Interviewer: What surface does this small binder cover?

Designer: A largely hydrophobic patch of strands and neighbouring helices on an Eco57I restriction-modification methylase domain-containing protein from Escherichia coli. All structures and binding effects here are computed, not measured.

Interviewer: The target is: MNLKKYVDYFDCVITNPPWENIKPDSRELDFFEPSMKSMYIDSLREFDDYLSRVLPYSQPKRKFAGWGTNLSRVGAELSLEICNKNGLVAIVMPASFFADEQSYILREKFFNSGRIDCINYYPAEAKLFGGADVSSCSFIFNKGESLNDNIQLSVYDEKT

The starting binder, our first baseline, is: HERALDELLAQALRRMPPDSELVIIMFGDAEPVIRAMLRALERAARKVGRPLRFKFLFFDDGEEYEFVVDPNGPSEVRRRR

A model of the two together, with the target as the first chain:
């Protein structure tokens, strides 16, 4: 994707990014021949390096085994960059975005670039079937100069 | 998370100028994720009572697809640019 083409371009950006780190998938590694494993890992490294250059606020404070770029942070920073100067971002994120250390610089970039509004919190549902949802949130972001306003927070009950 | 998308779209549409261009950023081509977004947009179109025109922008390859979601008919996908 040519990010420069879309900087400050769209009036409204909507996204629900994946919540996973960029890293080799062990199932794909088991499938590939050795030469294809190397090409696969090299392509992921090139992608991660590119994101580090063009979306630096998505980057973690520390990488483990050379990995740690999370696609949720990538999606958030990308949406912010391609959103017009007075545009709107609507995004679903892990609820941890508002609290975790890895997102600190990205949170500051959001607060310095506009106003976060309408935070909706959706608590995780415990799965009795061996899976579990992660707590999620969604929010509206208004790009532009902002004075510190109150942020509306809604917590959603999973029942009636 | 179906409820989260419905509420988010409602909040976004309420805050947008009526003729604003919507862009949906997609990562990869995971079919269930694309379907979930399209169904949420269909529900939103029914609520506002008019077609919604938007662009899917795929981050991986920079491909753009224009979508029209009709409140009274099937959704249409056009490969654009």
């Amino acid at each position: 994707m040519n990010l420069k083409k879309y900087v400050d371009y769209f009036d409204c950006v909507i996204t629900n990014p994946p919540w996973e780190n960029i890293k080799p998938d062990s199932r794909e590694l088991d499938f590939f021949e050795p030469s294809m494993k190397s090409m696969y890992i090299d392509s992921l490294r090139e992608f991660d390096d590119y994101l580090s250059r063009v979306l630096p606020y998505s980057q973690p404070k520390r990488k483990f085994a050379g990995w740690g770029t999370n696609l949720s942070r990538v999606g958030a920073e990308l949406s912010l960059e391609i959103c017009n100067k007075n545009g709107l971002v609507a995004i679903v994120m892990p609820a941890s975005f508002f609290a975790d250390e890895q997102s600190y610089i990205l949170r500051e970039k959001f607060f310095n670039s506009g106003r976060i509004d309408c935070i909706n919190y959706y608590p995780a549902e415990a799965k009795l079937f061996g899976g579990a949802d992660v707590s999620s949130c969604s929010f509206i972001f208004n790009k532009g100069e902002s004075l510190n306003d109150n942020i509306q927070l809604s917590v959603y009950d999973e029942k009636t | 998370h179906e409820r989260a998308l419905d509420e988010l779209l409602a909040q976004a549409l309420r805050r947008m100028p009526p003729d604003s261009e919507l862009v949906i950023i997609m990562f990869g081509d995971a079919e269930p994720v694309i379907r979930a977004m399209l169904r949420a947009l269909e529900r939103a179109a029914r609520k506002v009572g008019r077609p919604l025109r938007f662009k899917f922008l795929f981050f991986d390859d920079g491909e753009e697809y224009e979508f029209v979601v009709d409140p009274n008919g099937p959704s249409e996908v056009r490969r654009r640019r």

The residues we change are the binder's, and those they touch are the target's. Take Leu8 to Val with Leu22 to Ile. Leu8, on the first helix, touches Ala90, Ile91 and Ser138; Leu22, on the first strand, touches Cys12 and Ile14.

Designer: Predicted affinity increases, and both changes enter the baseline. Val8 trades Ile91 for Phe139 and Ile140, while Ile22 keeps the same partners. Branching near the backbone suits strands, which may help at 22.

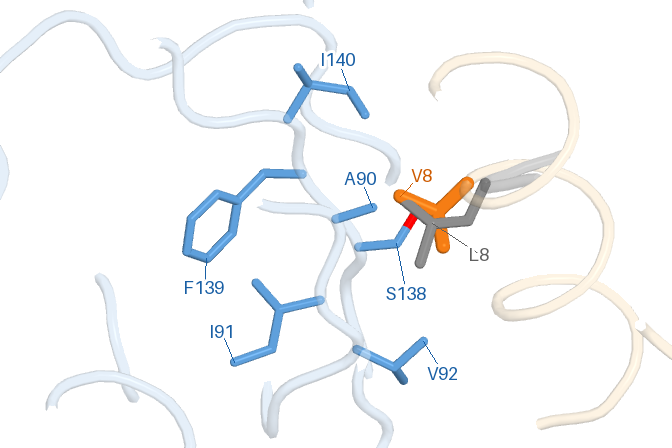
Leu8 to Val near Ala90, Ser138 and Ile140, with the old side chain gray, the new one orange and target residues blue. Only one of the repeated predictions is pictured each time, with dashes for its possible hydrogen bonds; the discussion ignores those that don't recur across predictions.

Interviewer: What about Arg15 to Tyr with Ile24 to Tyr? Arg15 forms a salt bridge with Asp117, and Ile24 rests on Ile14.

Designer: That design is a poorer predicted binder. Tyr15 lies against Leu88, Asp117 and Ile140, and Tyr24 adds Thr15. The extra packing may not repay the lost charge pair.

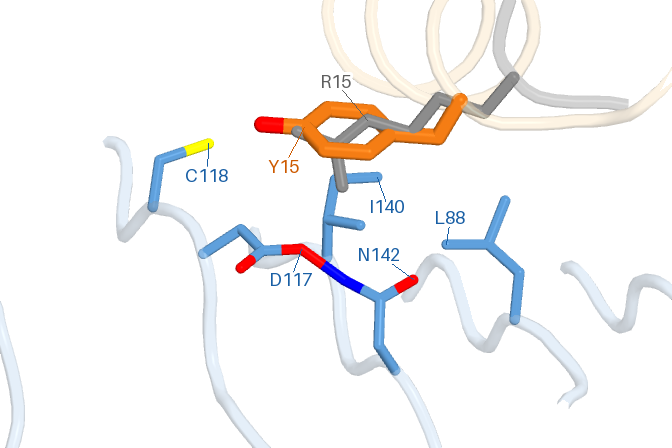
Arg15 to Tyr beside Leu88, Asp117 and Ile140.

Interviewer: And Met16 to Tyr with Ile25 to Gln? Met16, in a loop, touches Asp11, Cys12 and Leu88. Ile25 sits against Val13, Leu78 and Ile82.

Designer: Predicted affinity is far lower. Tyr16 loses Leu88. Gln25 hydrogen-bonds to Thr15, Gly75 and Ser79 but leaves Ile82; a polar amide probably suits this greasy pocket badly.

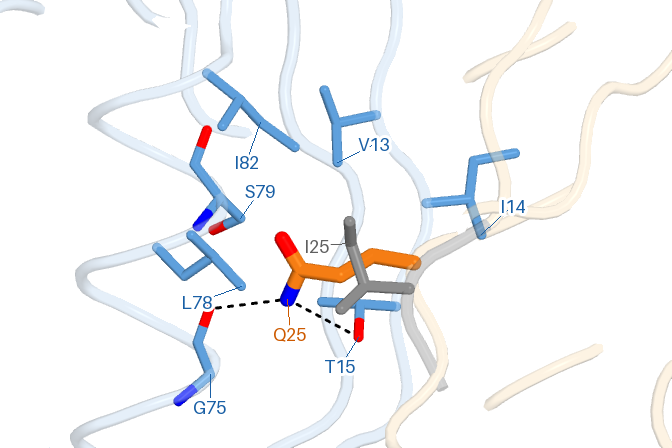
Ile25 to Gln among Val13, Thr15, Leu78 and Ile82.

Interviewer: Suppose we pair Ile25 to Leu with Ala12 to Ile. Ala12, on the helix, only grazes Cys12, Leu88, Ala90 and Ile140.

Designer: The model finds it less likely to bind. Ile12 engages all four plus Ile14, while Leu25 loses Val13. Either position 12 is crowded, or the pocket at 25 prefers isoleucine's shape, or both.

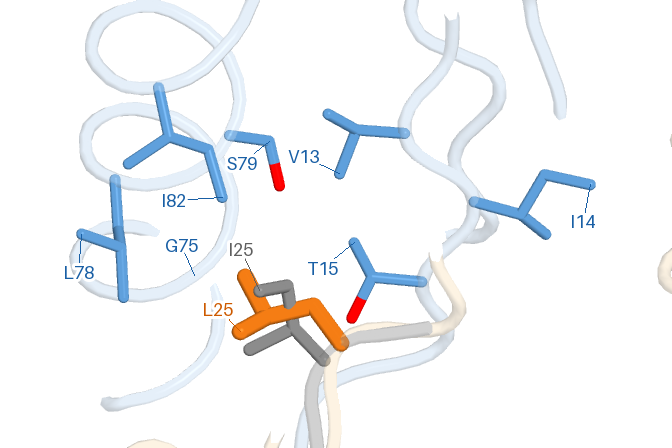
Ile25 to Leu near Val13, Leu78 and Ile82.

Interviewer: How about Ile24 to Met and Ile25 to Trp, where the strand lies along Val13 and Ile14?

Designer: Predicted affinity decreases sharply. Met24 still touches Ile14. Trp25 reaches Pro17 and Gly75 but loses Val13 and its backbone bond to Ile14, so its bulk may disturb the pairing of binder and target strands.

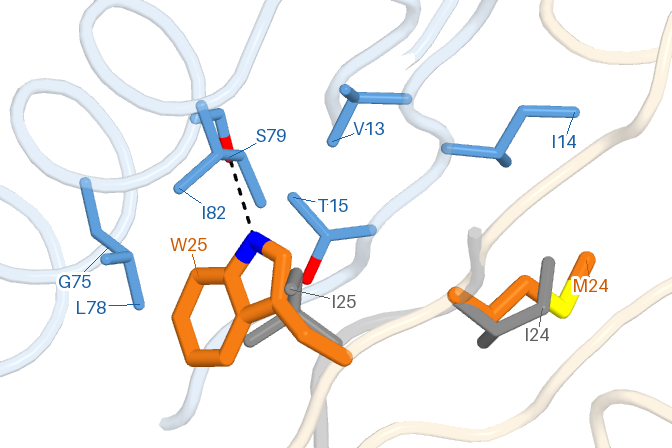
Ile25 to Trp and Ile24 to Met around Val13, Ile14 and Leu78.

Interviewer: Consider Glu7 to Tyr with Glu21 to Asn. Glu7, on the helix, hydrogen-bonds to Tyr122. Glu21, just before the strand, touches Phe10 and bonds through its backbone to Asp11 and Cys12.

Designer: The pair is computed to be unfavorable. Asn21 keeps those bonds, but Tyr7 switches to Asn120. Leaving Tyr122 may be the cost.

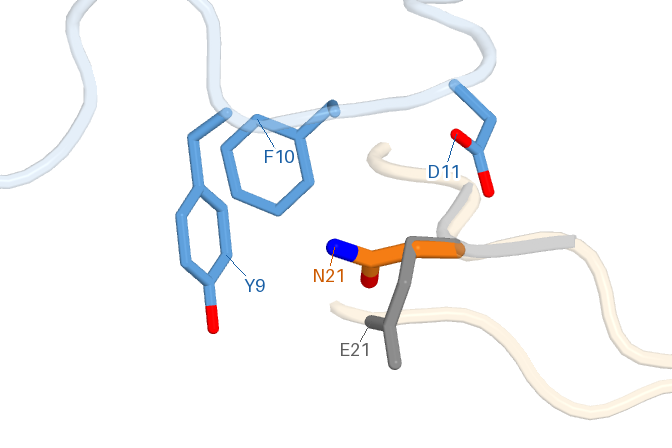
Glu21 to Asn beside Tyr9, Phe10 and Asp11.

Interviewer: What if Ala12 to Ile comes with Asp29 to Trp? Both old residues touch lightly, Ala12 near Leu88 and Asp29, in a loop, at Pro18.

Designer: It is a much poorer predicted binder. Ile12 meets Ile14, Leu88 and Ala90, while Trp29 finds no lasting partner. Backbone bonds from binder Glu21 to Asp11 vanish, possibly through crowding, though the contacts don't explain so large a drop.

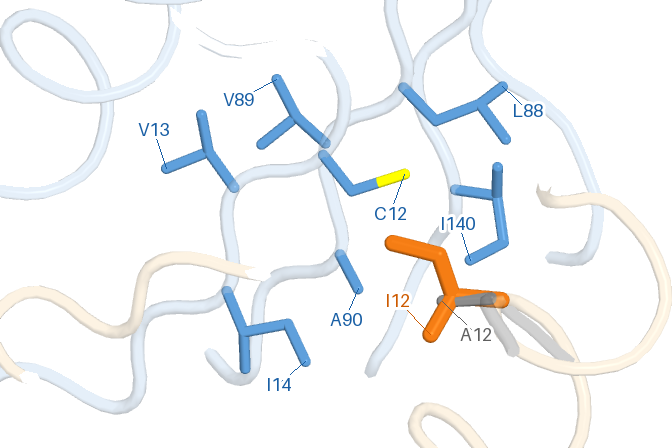
Ala12 to Ile among Ile14, Leu88 and Ala90.

Interviewer: Take Arg15 to Ser with Ser20 to Glu. Arg15 pairs with Asp117, and the loop residue Ser20 touches Asp11.

Designer: Predicted affinity is lower. Ser15 merely brushes Leu88, and Glu20 puts a negative charge beside Asp11. Both the missing salt bridge and the repulsion could contribute.

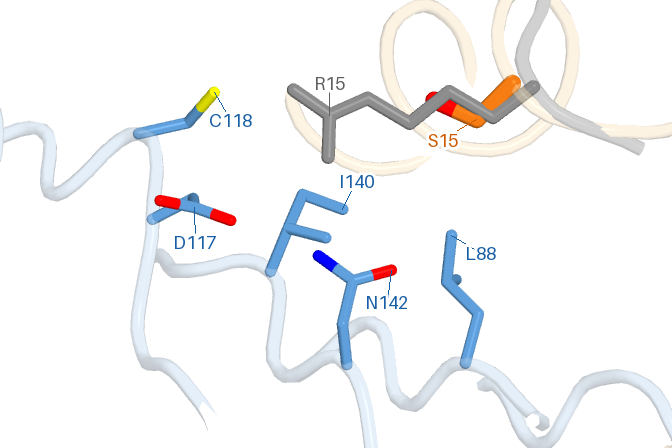
Arg15 to Ser near Leu88 and Asp117.

Interviewer: On the helix, what of Leu5 to Met with Val8 to Leu? Leu5 touches Val92; Val8 touches Ala90, Ser138, Phe139 and Ile140.

Designer: Predicted affinity hardly moves. Met5 only skims Asn16 and Val92, and Leu8 recovers its original partners. Position 8 seems to accept either hydrophobic residue.

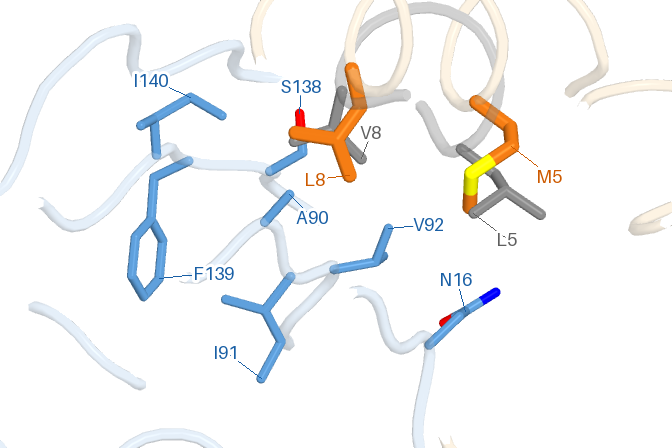
Val8 to Leu and Leu5 to Met near Ala90, Val92 and Ser138.

Interviewer: And Ala4 to Pro with Glu7 to Asn? Ala4 rests on Val92 and Tyr122, and Glu7 bonds to Tyr122.

Designer: By the model, it is about as likely to bind. Both replacements keep those contacts. Proline is often tolerated in a helix's first turn, and the bond to Tyr122 apparently needs no charge.

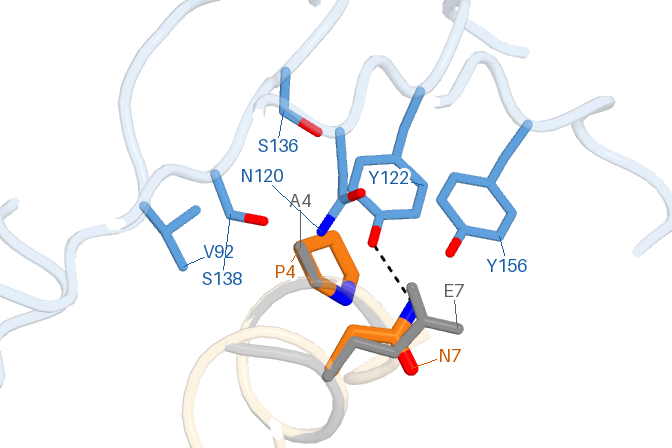
Ala4 to Pro and Glu7 to Asn near Val92 and Tyr122.

Interviewer: Now combine Ala4 to Pro, against Val92 and Tyr122, with Ile22 to Leu, against Cys12 and Ile14.

Designer: This is computed to be unfavorable. Both keep their partners, but the binder's loop loses some contact with Asp11. Since Pro4 was tolerated in the previous design, Leu22 is the likelier cause, though it isn't tested alone.

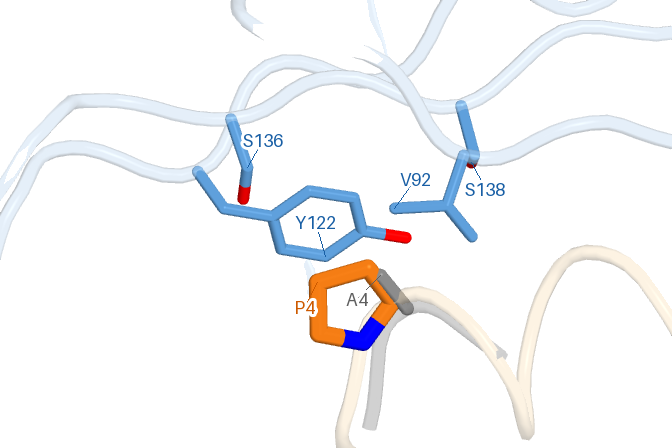
Ala4 to Pro beside Val92, Tyr122 and Ser138.

Interviewer: What about Ile22 to Val with Phe27 to Tyr? Ile22 touches Cys12 and Ile14; Phe27, just past the strand, covers Pro17, Pro18 and Gly75.

Designer: It is a comparable predicted binder. Val22 loses Ile14 but still branches near the backbone. Tyr27 keeps the ring's contacts and hydrogen-bonds to Thr15. Small gains and losses may cancel.

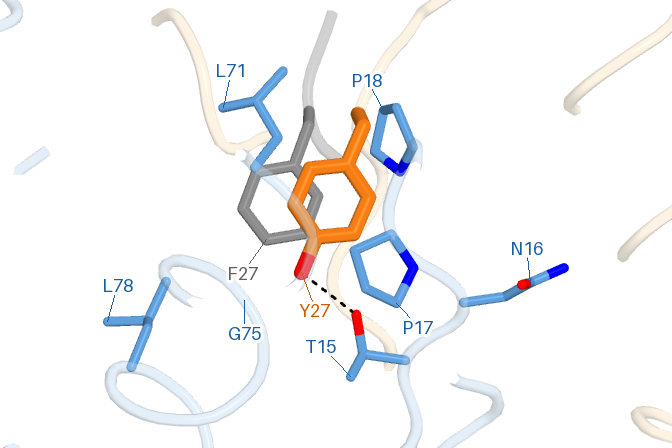
Phe27 to Tyr by Thr15, Pro17, Pro18 and Gly75.

Interviewer: Suppose we make Ala12 to Arg and Glu21 to Leu. Ala12 faces Leu88 and Ala90, and Glu21 bonds to Asp11 and Cys12.

Designer: The model finds it far less likely to bind, and the binder shifts position. Arg12 pairs with Asp117 but approaches the like-charged Arg115, and Leu21 loses the bond to Cys12. A long, charged residue probably cannot fit where alanine sat.

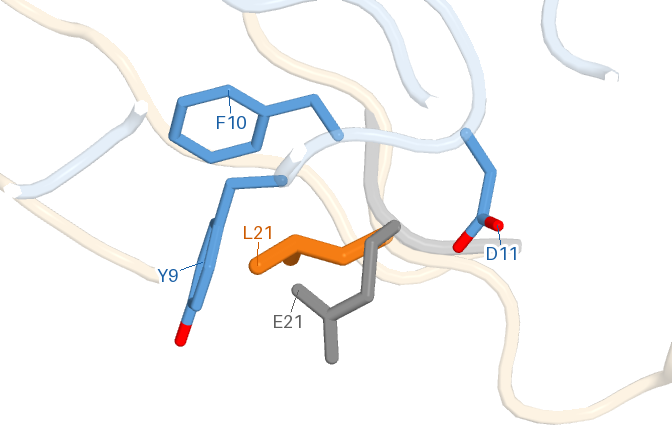
Glu21 to Leu beside Tyr9, Phe10 and Asp11.

Interviewer: And Arg3 to Phe with Ser20 to Ala? Arg3 touches Tyr122 and Tyr156 and bonds to Asp157's backbone; Ser20 touches Asp11.

Designer: Predicted affinity is essentially unchanged. Phe3 only grazes Tyr122, while Ala20 stays on Asp11. Arginine's contacts at the helix tip may contribute little.

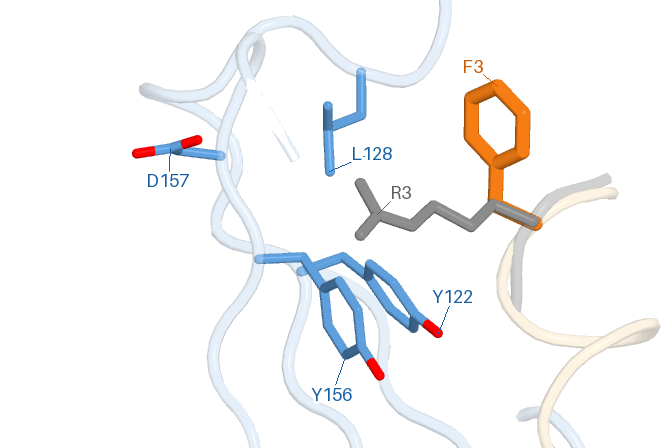
Arg3 to Phe near Tyr122, Tyr156 and Asp157.

Interviewer: Consider Val8 to Asn with Phe59 to Glu. Val8 sits between Ala90 and Ile140, and Phe59, in a loop, nestles among Met1, Phe47, Leu51 and Leu78.

Designer: Predicted affinity decreases steeply. Asn8 keeps only Ile140, and Glu59 hardly engages its pocket. Polar groups at these hydrophobic sites probably give up water with little in return, though their effects can't be separated.

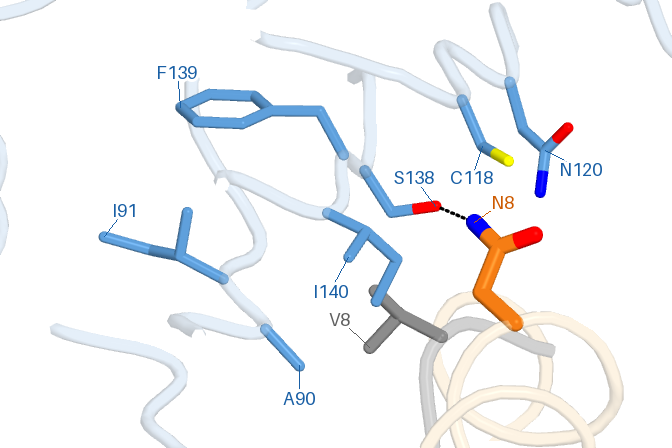
Val8 to Asn among Ala90, Ser138 and Ile140.

Interviewer: How about Glu7 to Ile with Glu21 to Arg? Glu7 bonds to Tyr122, and Glu21 lies by Phe10 and Asp11.

Designer: It is a better predicted binder and becomes the baseline. Ile7 leans on Tyr122 and Tyr156. Arg21 keeps the backbone bonds, reaches Tyr9 and forms a salt bridge with Asp11. Covering the aromatic rings and complementing the charge could each help.

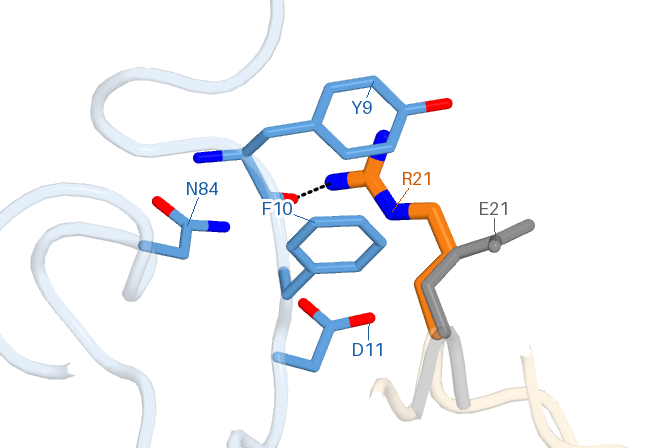
Glu21 to Arg beside Tyr9, Phe10 and Asp11.

Interviewer: From there, what about Val8 to Leu with Arg21 to Glu? Val8 touches Ala90, Ser138, Phe139 and Ile140, and Arg21 pairs with Asp11.

Designer: Predicted affinity stays about level, so the baseline stands. Leu8 swaps Phe139 for Ile91, and Glu21 loses the salt bridge but keeps the backbone bonds. That hints that Ile7 mattered more than Arg21, without isolating it.

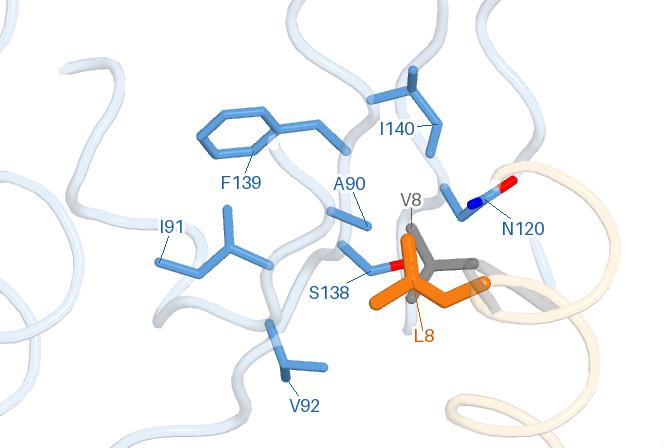
Val8 to Leu among Ala90, Ile91, Ser138 and Ile140.

Interviewer: Which design is best overall?

Designer: The one carrying Glu7 to Ile, Leu8 to Val, Glu21 to Arg and Leu22 to Ile. It is a far better predicted binder than the start, with a confidently modelled interface: HERALDIVLAQALRRMPPDSRIVIIMFGDAEPVIRAMLRALERAARKVGRPLRFKFLFFDDGEEYEFVVDPNGPSEVRRRR

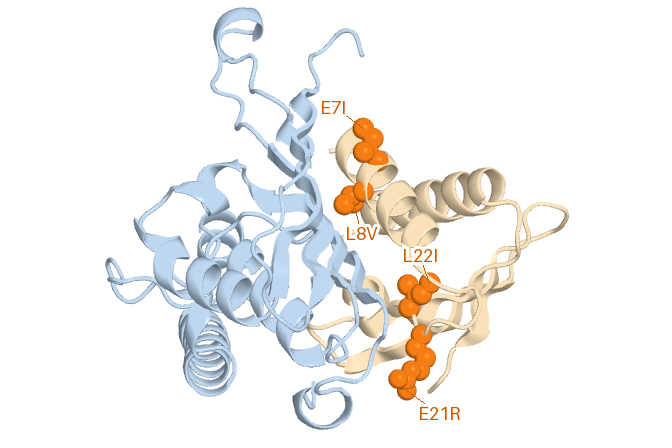
The final complex, with the target pale blue, the binder pale orange and changed side chains as orange spheres.

Interviewer: So what does this target want?

Designer: The predictions favor a binder whose residues 21 to 25 pair backbone to backbone with the target's Asp11 to Thr15, with isoleucine at 22, 24 and 25. On the helix, they favor isoleucine at 7 against the tyrosines, valine or leucine at 8, alanine at 12 and arginine at 15 for Asp117. An aromatic ring suits 27, and phenylalanine suits 59. Positions 3 and 4 look tolerant, and 21 takes arginine or glutamate.

Since every change comes paired, single-position lessons are inferences. Still, the predictions argue against bulk at 12 or 25, polar side chains at 8, 25 or 59, and an acid at 20 beside the target's Asp11.